Scientist: The target is a DRTGG domain-containing protein from the PVC group.

Target sequence: MTINDVAQILDGTVCYAGEGPGRPVRHVVASDLMSDVLLVDADDMLLITSLASDQVLRTAQIVGAMGVVVANGKPLPSTMAGIARSLGIPLVTVPLAKYECCVRVHAARAEEQRGGAA

Starting binder: GKSKFTLELEGFTDETVASLYKNGGKDEKLKNRLISFLEKAMADKSLTKKERFVAKVQKQIANFIYDNKVLTAEEIEFAKNSMEAVLAYLN

Folding the sequences together gives this model.
């Protein structure tokens, strides 16, 4: 599952898709508190947040996230897509609430584990 | 009771925060000392897993501080808050 798959699952808008095929989702973190995100010891994290702030991308850079989803259809700061591009971090916005994003991503990942998806 | 690692990291955190507000984090000698300290800590088997993890995260924050040419005021505040939050995890 890559960020383009996540965008399709969530009916999201891709603000920046990243370069090449992208990294797979290996861990999912849903949080609006970036200090908690910093303390998650995981590779290839998908960060799902309701915080529409450049701070999210700085945190994502530090933790090496494979992608960021901003939930609740929040308008993004005008700088945020440019920062995502400069950092090489895929960014998607989604009208869904954070919990619904988690549910859909979880279900899709569970289907992949059963060998239902490539 | 604080560990030697915690005390040294507190010292580096204080110096780094002072540098952020004094000169935007532009201190090559401090950068080299901090990075060397954190890299040594990440490989030090006498430290706890928690201490080695904290060293790893502090190095990632340090890379953010020192890889950007010019930090905005918001980035300085973010770097300070991040280093302090991660340090506090040791307490």
């Amino acid at each position: 599952m890559t960020i383009n798959d996540v965008a399709q699952i969530l009916d999201g808008t891709v603000c920046y898709a990243g370069e090449g095929p992208g990294r797979p989702v290996r861990h999912v973190v849903a949080s609006d508190l970036m200090s908690d995100v910093l303390l998650v010891d995981a590779d290839d994290m998908l960060l799902i947040t309701s915080l529409a702030s450049d701070q999210v991308l700085r945190t994502a850079q530090i933790v090496g996230a494979m992608g960021v989803v901003v939930a609740n259809g929040k308008p993004l700061p005008s700088t945020m897509a440019g920062i995502a591009r400069s950092l090489g971090i895929p960014l998607v916005t989604v009208p869904l609430a954070k919990y619904e994003c988690c549910v859909r991503v979880h279900a899709a990942r569970a289907e992949e584990q059963r060998g239902g998806a490539a | 009771g604080k560990s030697k690692f915690t005390l040294e990291l507190e010292g580096f955190t204080d110096e780094t925060v002072a540098s952020l507000y004094k000169n935007g984090g532009k201190d090559e000698k401090l950068k080299n000392r901090l990075i060397s300290f954190l890299e040594k800590a990440m490989a030090d088997k006498s430290l706890t897993k928690k201490e080695r993890f904290v060293a790893k995260v502090q190095k990632q924050i340090a890379n953010f501080i020192y890889d950007n040419k010019v930090l905005t005021a918001e980035e300085i505040e973010f770097a300070k808050n991040s280093m302090e939050a991660v340090l506090a995890y040791l307490n």

Colleague: All structures and binding effects here are computed and would need confirming by experiment.

Scientist: The first design is Thr13→Ile/Phe64→Tyr. Binder Thr13 makes no steady target contact, while Phe64, on helix 3, rests on target Arg58. What's your verdict?

Colleague: Favourable; predicted binding rises, making this the running best. Tyr64 hydrogen-bonds to target Arg58 and packs against it and Ile62. Adding a hydroxyl while keeping the ring plausibly helps, though Ile13, still without contacts, could contribute.

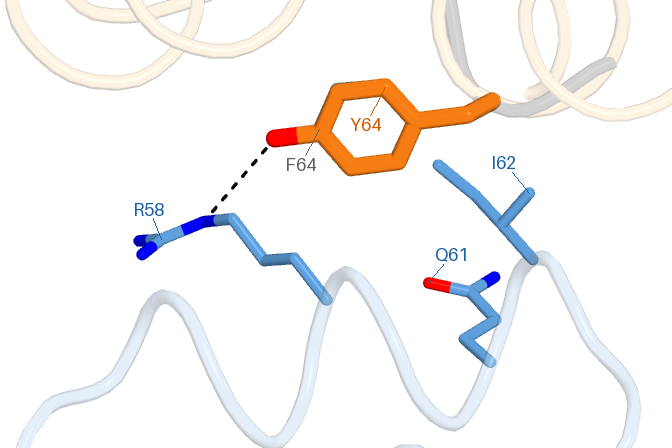
Phe64→Tyr beside target Arg58, Gln61 and Ile62, with the old side chain gray, the new orange and target residues blue. Dashes in these pictures mark polar contacts in a single prediction; the text goes by what most predictions agree on, which may be fewer bonds.

Scientist: How would Thr16→Leu/Tyr21→Arg/Ile35→Tyr/Gln60→Lys fare? Of these, only Gln60 touches the target, at Ile62.

Colleague: Likely better, so all four swaps carry forward. Lys60 only grazes target Asp41 and Ile62, and the others make no steady contact. The contacts don't explain this gain.

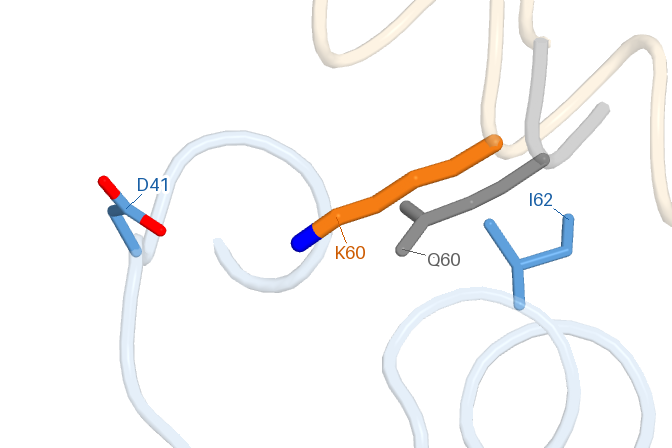
Gln60→Lys with target Asp41 and Ile62.

Scientist: Binder Asp67 brushes target Gln61, and Ala85 brushes target Ser35. How does Asp67→Arg/Ala85→Met stack up against the running best?

Colleague: Behind it in the predictions. Both longer side chains pack against those same neighbours, and binder Lys60 settles on target Ile62. The added contact brings no benefit, for reasons that are unclear.

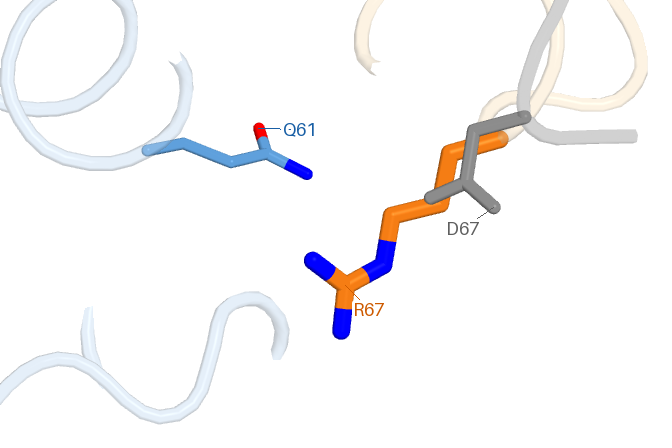
Asp67→Arg with target Gln61.

Scientist: In the running best, Tyr64 lies against target Gln61 and Ile62, and Glu75 packs and forms a salt bridge with target Arg58. After Tyr64→Ile/Glu75→Asp, how well does it bind?

Colleague: Probably far less well. Ile64 keeps both neighbours, and Asp75 keeps the salt bridge but not the packing. Binder Val57 also leaves target Leu38. Shorter side chains may cover this surface less fully.

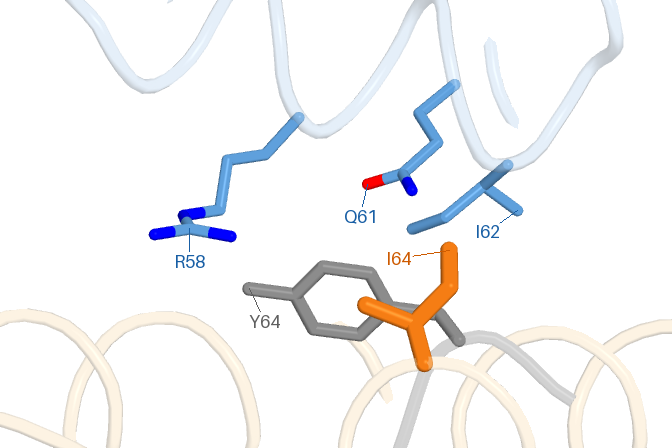
Tyr64→Ile with target Arg58, Gln61 and Ile62.

Scientist: What about Lys60→Tyr/Lys69→Leu/Ser82→Val/Ala85→Val? Lys60 grazes target Asp41 and Ile62, and Lys69 sits near the like-charged target Arg58. Ser82 and Ala85 skim target Leu38 and Ser35, respectively.

Colleague: Strongly unfavourable; predicted binding falls. No reliable bound arrangement emerges, so I can't single out a swap. Removing a possible repulsion and adding hydrophobic groups evidently isn't enough here.

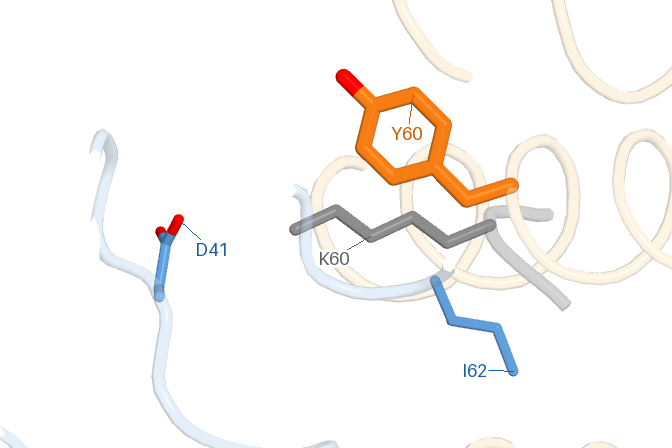
Lys60→Tyr with target Asp41 and Ile62.

Scientist: Suppose the binder carries Tyr64→Asp/Ala85→Asn, replacing the ring on target Gln61 and Ile62 and the methyl near target Ser35. How would it fare?

Colleague: Likely far worse. Asp64 packs on target Arg58 and Ile62 and salt-bridges the arginine, which binder Asn68 now hydrogen-bonds. Asn85 meets target Ser35. But binder Glu75 loses its packing on Arg58, and Phe78 loses Ile62. The new polar bonds may not repay that lost packing.

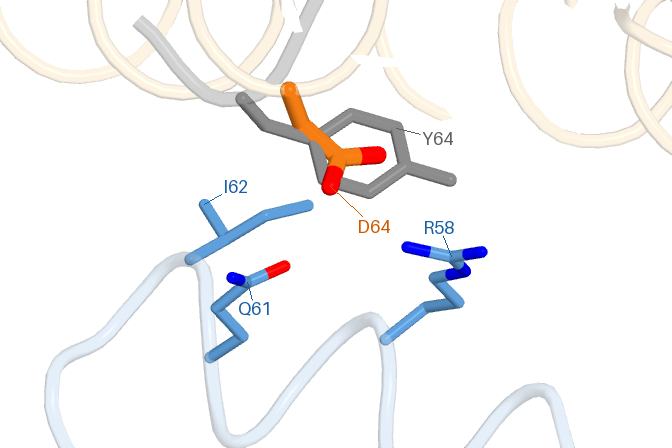
Tyr64→Asp with target Arg58, Gln61 and Ile62.

Scientist: Binder Lys56 forms a salt bridge with target Asp41, and Lys60 lightly touches that aspartate and Ile62. Where does Lys56→Arg/Lys60→Phe stand?

Colleague: Far behind the running best, with no dependable pose predicted. Arginine preserves the charge, so I suspect the ring replacing a lysine near an acid, but neither swap is isolated.

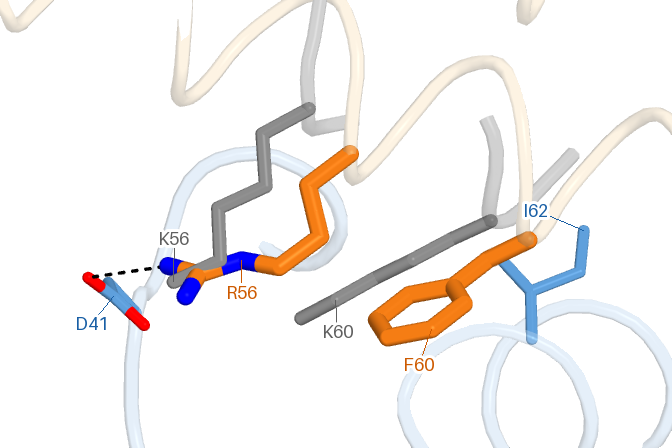
Lys60→Phe and Lys56→Arg with target Asp41 and Ile62.

Scientist: On helix 4, Glu75 pairs with target Arg58, and Ser82 just reaches target Leu38. How is binding after Glu75→Arg/Ser82→Gln?

Colleague: Probably much weaker. Gln82 packs on target Leu38, but Arg75 puts a positive charge beside target Arg58. Turning attraction into repulsion is a likely cost.

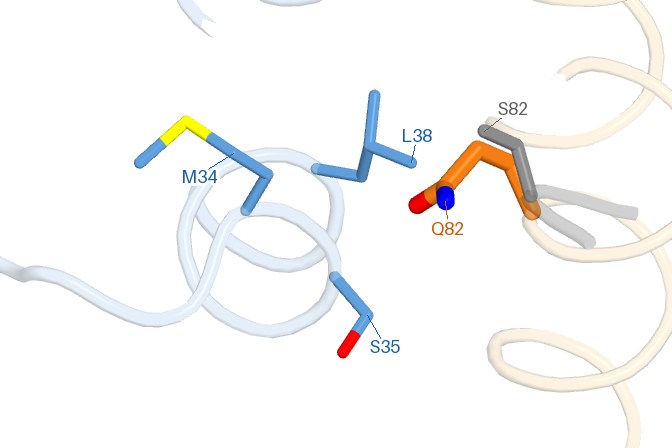
Ser82→Gln with target Met34, Ser35 and Leu38.

Scientist: Your verdict on Val57→Phe/Tyr64→Ile/Ala85→Ser/Val86→Lys? Both valines contact target Leu38, with Val86 also on Leu39. Tyr64 covers target Gln61 and Ile62, and Ala85 skims Ser35.

Colleague: Very unfavourable; predicted binding drops and the binder's placement is uncertain. Lys86 would bring a charge against the target's leucines, and Phe57 might crowd them, though the causes can't be separated.

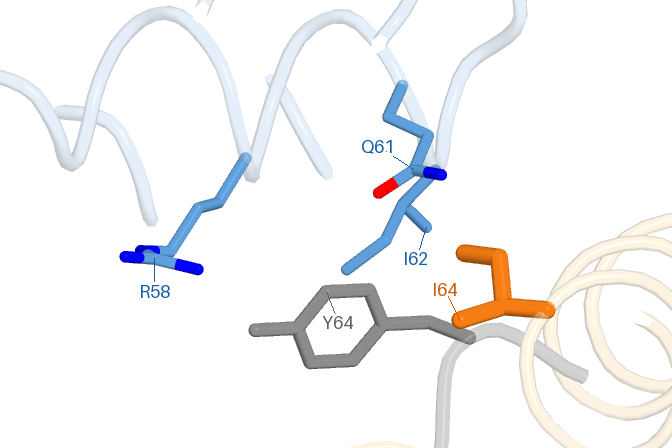
Tyr64→Ile with target Arg58, Gln61 and Ile62.

Scientist: How would Lys60→Asn/Ser82→Trp do? The lysine has only glancing contact with target Asp41 and Ile62, as does the serine with target Leu38.

Colleague: Likely much worse than the running best, again without a trustworthy pose. Tryptophan may be too large for the serine's space, and asparagine gives up lysine's charge and reach.

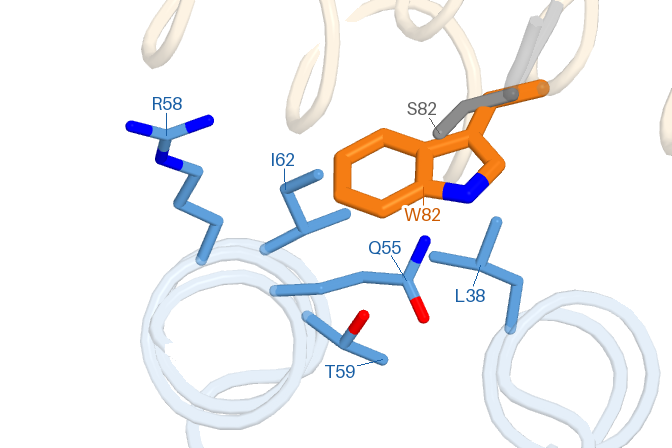
Ser82→Trp with target Leu38, Gln55, Arg58, Thr59 and Ile62.

Scientist: Binder Phe78 nestles against target Gln55, Arg58 and Ile62, and Glu75 pairs with that arginine. Asp67 and Ala85 brush target Gln61 and Ser35. How does Asp67→Asn/Glu75→Met/Phe78→Tyr/Ala85→Trp compare?

Colleague: It's predicted far behind. Tyr78 keeps the packing and hydrogen-bonds to target Thr59, while Trp85 lies on target Ser35. However, Asn67 loses contact, binder Val57 leaves target Leu38, and Met75 touches Arg58 without a salt bridge. Those losses may outweigh the additions.

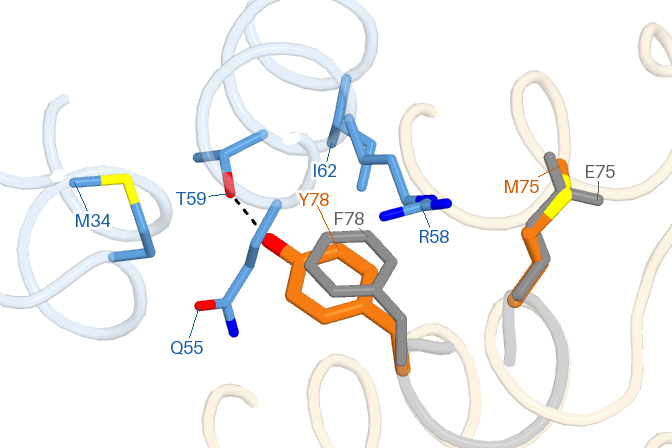
Phe78→Tyr and Glu75→Met with target Met34, Gln55, Arg58, Thr59 and Ile62.

Scientist: Binder Phe53 sits on target Leu39 and Asp41, and Val86 on target Leu38 and Leu39. How well does Phe53→His/Val86→Phe bind?

Colleague: Probably far less well. His53 stays on target Asp41 but trades packing on Leu39 for a hydrogen bond to its backbone. Phe86 keeps both leucines. Lost hydrophobic cover at 53 or excess bulk at 86 could be responsible.

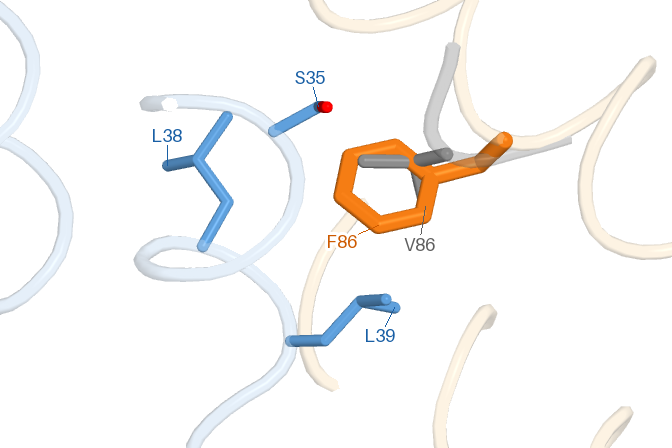
Val86→Phe with target Ser35, Leu38 and Leu39.

Scientist: And Phe53→Ala/Tyr64→Val/Phe78→Tyr/Tyr89→Gln? Phe53 and Tyr89 cover target Leu39, with Phe53 also on Asp41. Tyr64 and Phe78 share target Ile62, the former also touching Gln61, the latter Gln55 and Arg58.

Colleague: Strongly unfavourable for predicted binding. Ala53 loses contact, while Val64 keeps its neighbours. Tyr78 hydrogen-bonds to target Thr59 but leaves Ile62. Gln89 hydrogen-bonds to target Ser35 and Asp36, and binder Lys60 pairs with target Asp41. Binder Val57 replaces Val86 on target Leu39. The polar gains seem a poor exchange for aromatic packing.

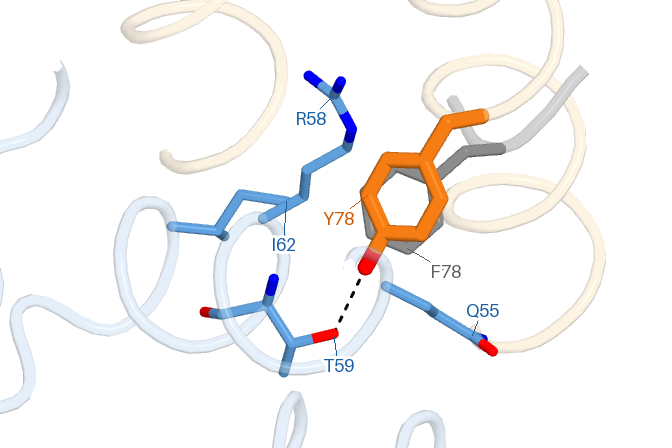
Phe78→Tyr with target Gln55, Arg58, Thr59 and Ile62.

Scientist: Binder Leu71 lies in a loop without steady target contact, and Ala85 skims target Ser35. How would Leu71→Ser/Ala85→Ser fare?

Colleague: Likely better, and this becomes the running best. Ser71 makes no steady contact, and Ser85 grazes target Ser35 and Leu38. Binder Asn68 gains a hydrogen bond to target Gln61, while Val57 and Glu75 lose packing on target Leu38 and Arg58. Perhaps the helices settle differently, but the contacts give no clear explanation.

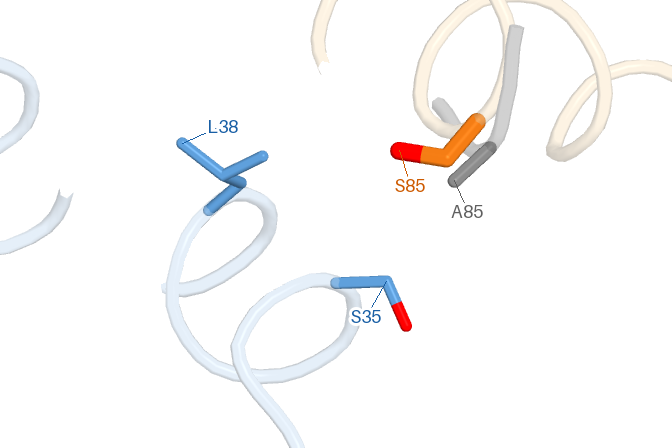
Ala85→Ser with target Ser35 and Leu38.

Scientist: Tyr64 now hydrogen-bonds to target Arg58 and packs on it, Gln61 and Ile62. Phe53 covers target Leu39 and Asp41, Ser82 grazes target Leu38 and Ile62, and Glu8 has no steady contact. How does Glu8→Lys/Phe53→Lys/Tyr64→Phe/Ser82→Ala stack up?

Colleague: Behind the running best, as modelled. Phe64 keeps the packing but loses the hydrogen bond. Lys53 packs on target Leu39 and bonds to its backbone, leaving Asp41, which binder Lys60 picks up. Ala82 grazes target Leu38, and Lys8 stays clear. Binder Val57 regains Leu38 as Val86 loses Leu39. The missing hydroxyl and ring may both matter.

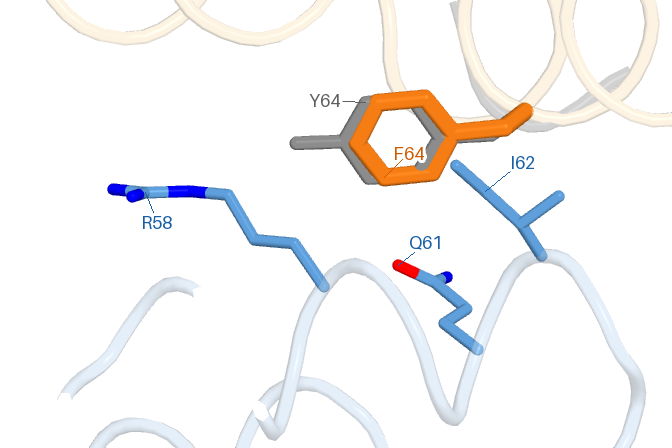
Tyr64→Phe with target Arg58, Gln61 and Ile62.

Scientist: What about binding after Lys56→Arg/Phe78→Ile? Lys56 pairs with target Asp41, and Phe78 spans target Gln55, Arg58 and Ile62.

Colleague: Probably much weaker. Arg56 keeps the salt bridge, and binder Glu75 forms one with target Arg58. But Ile78 reaches only Arg58, suggesting this position needs a broad ring. Arg56 isn't cleared, though, since both designs containing it fall far behind.

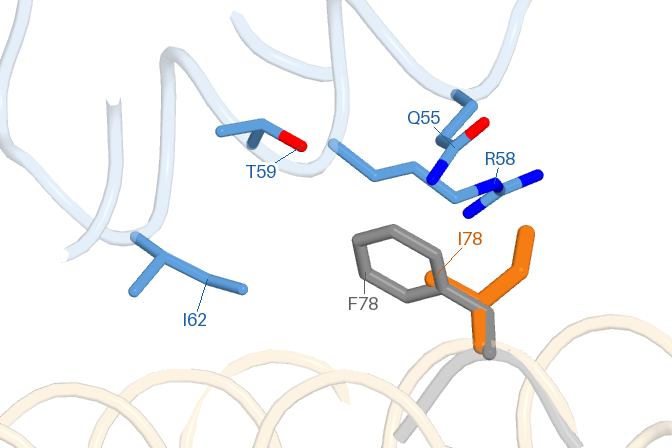
Phe78→Ile with target Gln55, Arg58, Thr59 and Ile62.

Scientist: Your verdict on Lys60→Gly/Tyr64→Phe/Ser71→Leu/Leu87→Val? Lys60 now rests on target Ile62, and Tyr64 bonds to target Arg58 while covering Gln61 and Ile62. The other two have no steady contact.

Colleague: Very unfavourable; predicted binding falls. Gly60 scarcely reaches target Ile62, Phe64 only packs on Arg58, and Leu71 and Val87 stay clear. Binder Asn68 loses its hydrogen bond, and Lys56 shifts from target Asp41 to Asp43. Binder Phe53 and Glu75 gain packing on target Val40 and Arg58. Uncovering Ile62 probably hurts, and glycine may loosen helix 3.

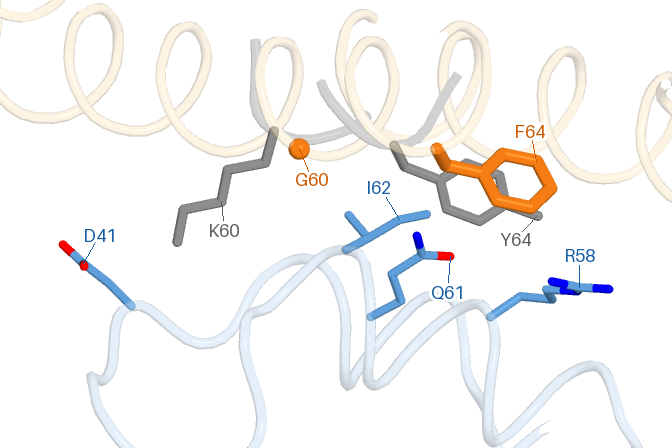
Tyr64→Phe and Lys60→Gly with target Asp41, Arg58, Gln61 and Ile62.

Scientist: Binder Phe53 packs on target Leu39 and Asp41, and Asn68 hydrogen-bonds to target Gln61. How would Phe53→Tyr/Asn68→Ser fare?

Colleague: Likely worse than the running best. Tyr53 keeps its packing and adds hydrogen bonds to the backbone of both target residues, while Ser68 retains the Gln61 bond. The contacts don't account for the decline.

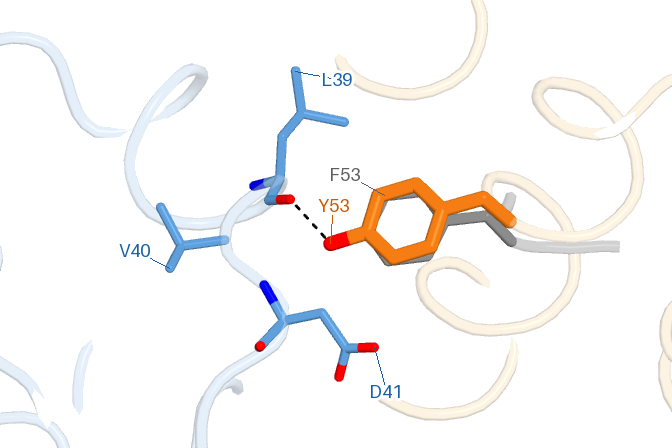
Phe53→Tyr with target Leu39, Val40 and Asp41.

Scientist: Which design is best overall?

Colleague: The one carrying Thr13→Ile/Thr16→Leu/Tyr21→Arg/Ile35→Tyr/Gln60→Lys/Phe64→Tyr/Leu71→Ser/Ala85→Ser. It's predicted to bind far better than the start, with a confidently modelled interface.

Final binder: GKSKFTLELEGFIDELVASLRKNGGKDEKLKNRLYSFLEKAMADKSLTKKERFVAKVQKKIANYIYDNKVSTAEEIEFAKNSMESVLAYLN

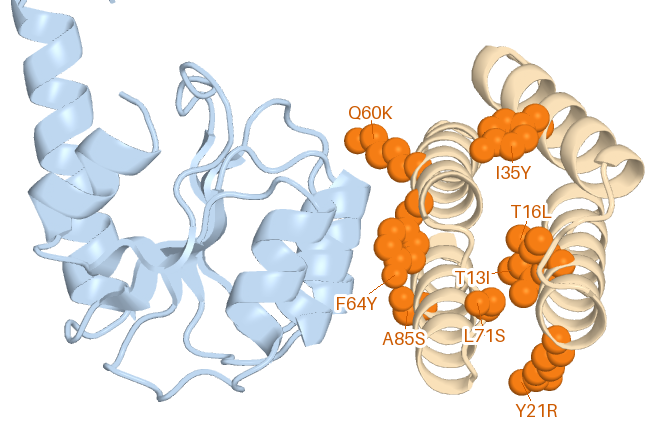
The final complex, with the target pale blue, the binder pale orange and side chains differing from the start as orange spheres.

Scientist: So what does this target want from a binder?

Colleague: The predictions favour hydrophobic cover from helices 3 and 4. Binder Phe53, Val86 and Tyr89 cover target Leu39, with Val86 also on Leu38. Binder Lys60, Ile61, Tyr64 and Phe78 surround target Ile62. Position 64 does best with tyrosine, which both packs and hydrogen-bonds to target Arg58, while 53 and 78 favour phenylalanine. Binder Lys56 supplies a positive charge for target Asp41, and Asn68 a polar partner for target Gln61.

Keep binder positions 82 and 85 small, 60 a lysine and 75 a glutamate, although Glu75 makes no steady contact in the final model. Avoid positive charge beside target Arg58, charge or bulk at binder position 86, and trading aromatic packing for extra polar bonds. Every design combines swaps, so these preferences for individual positions remain inferences.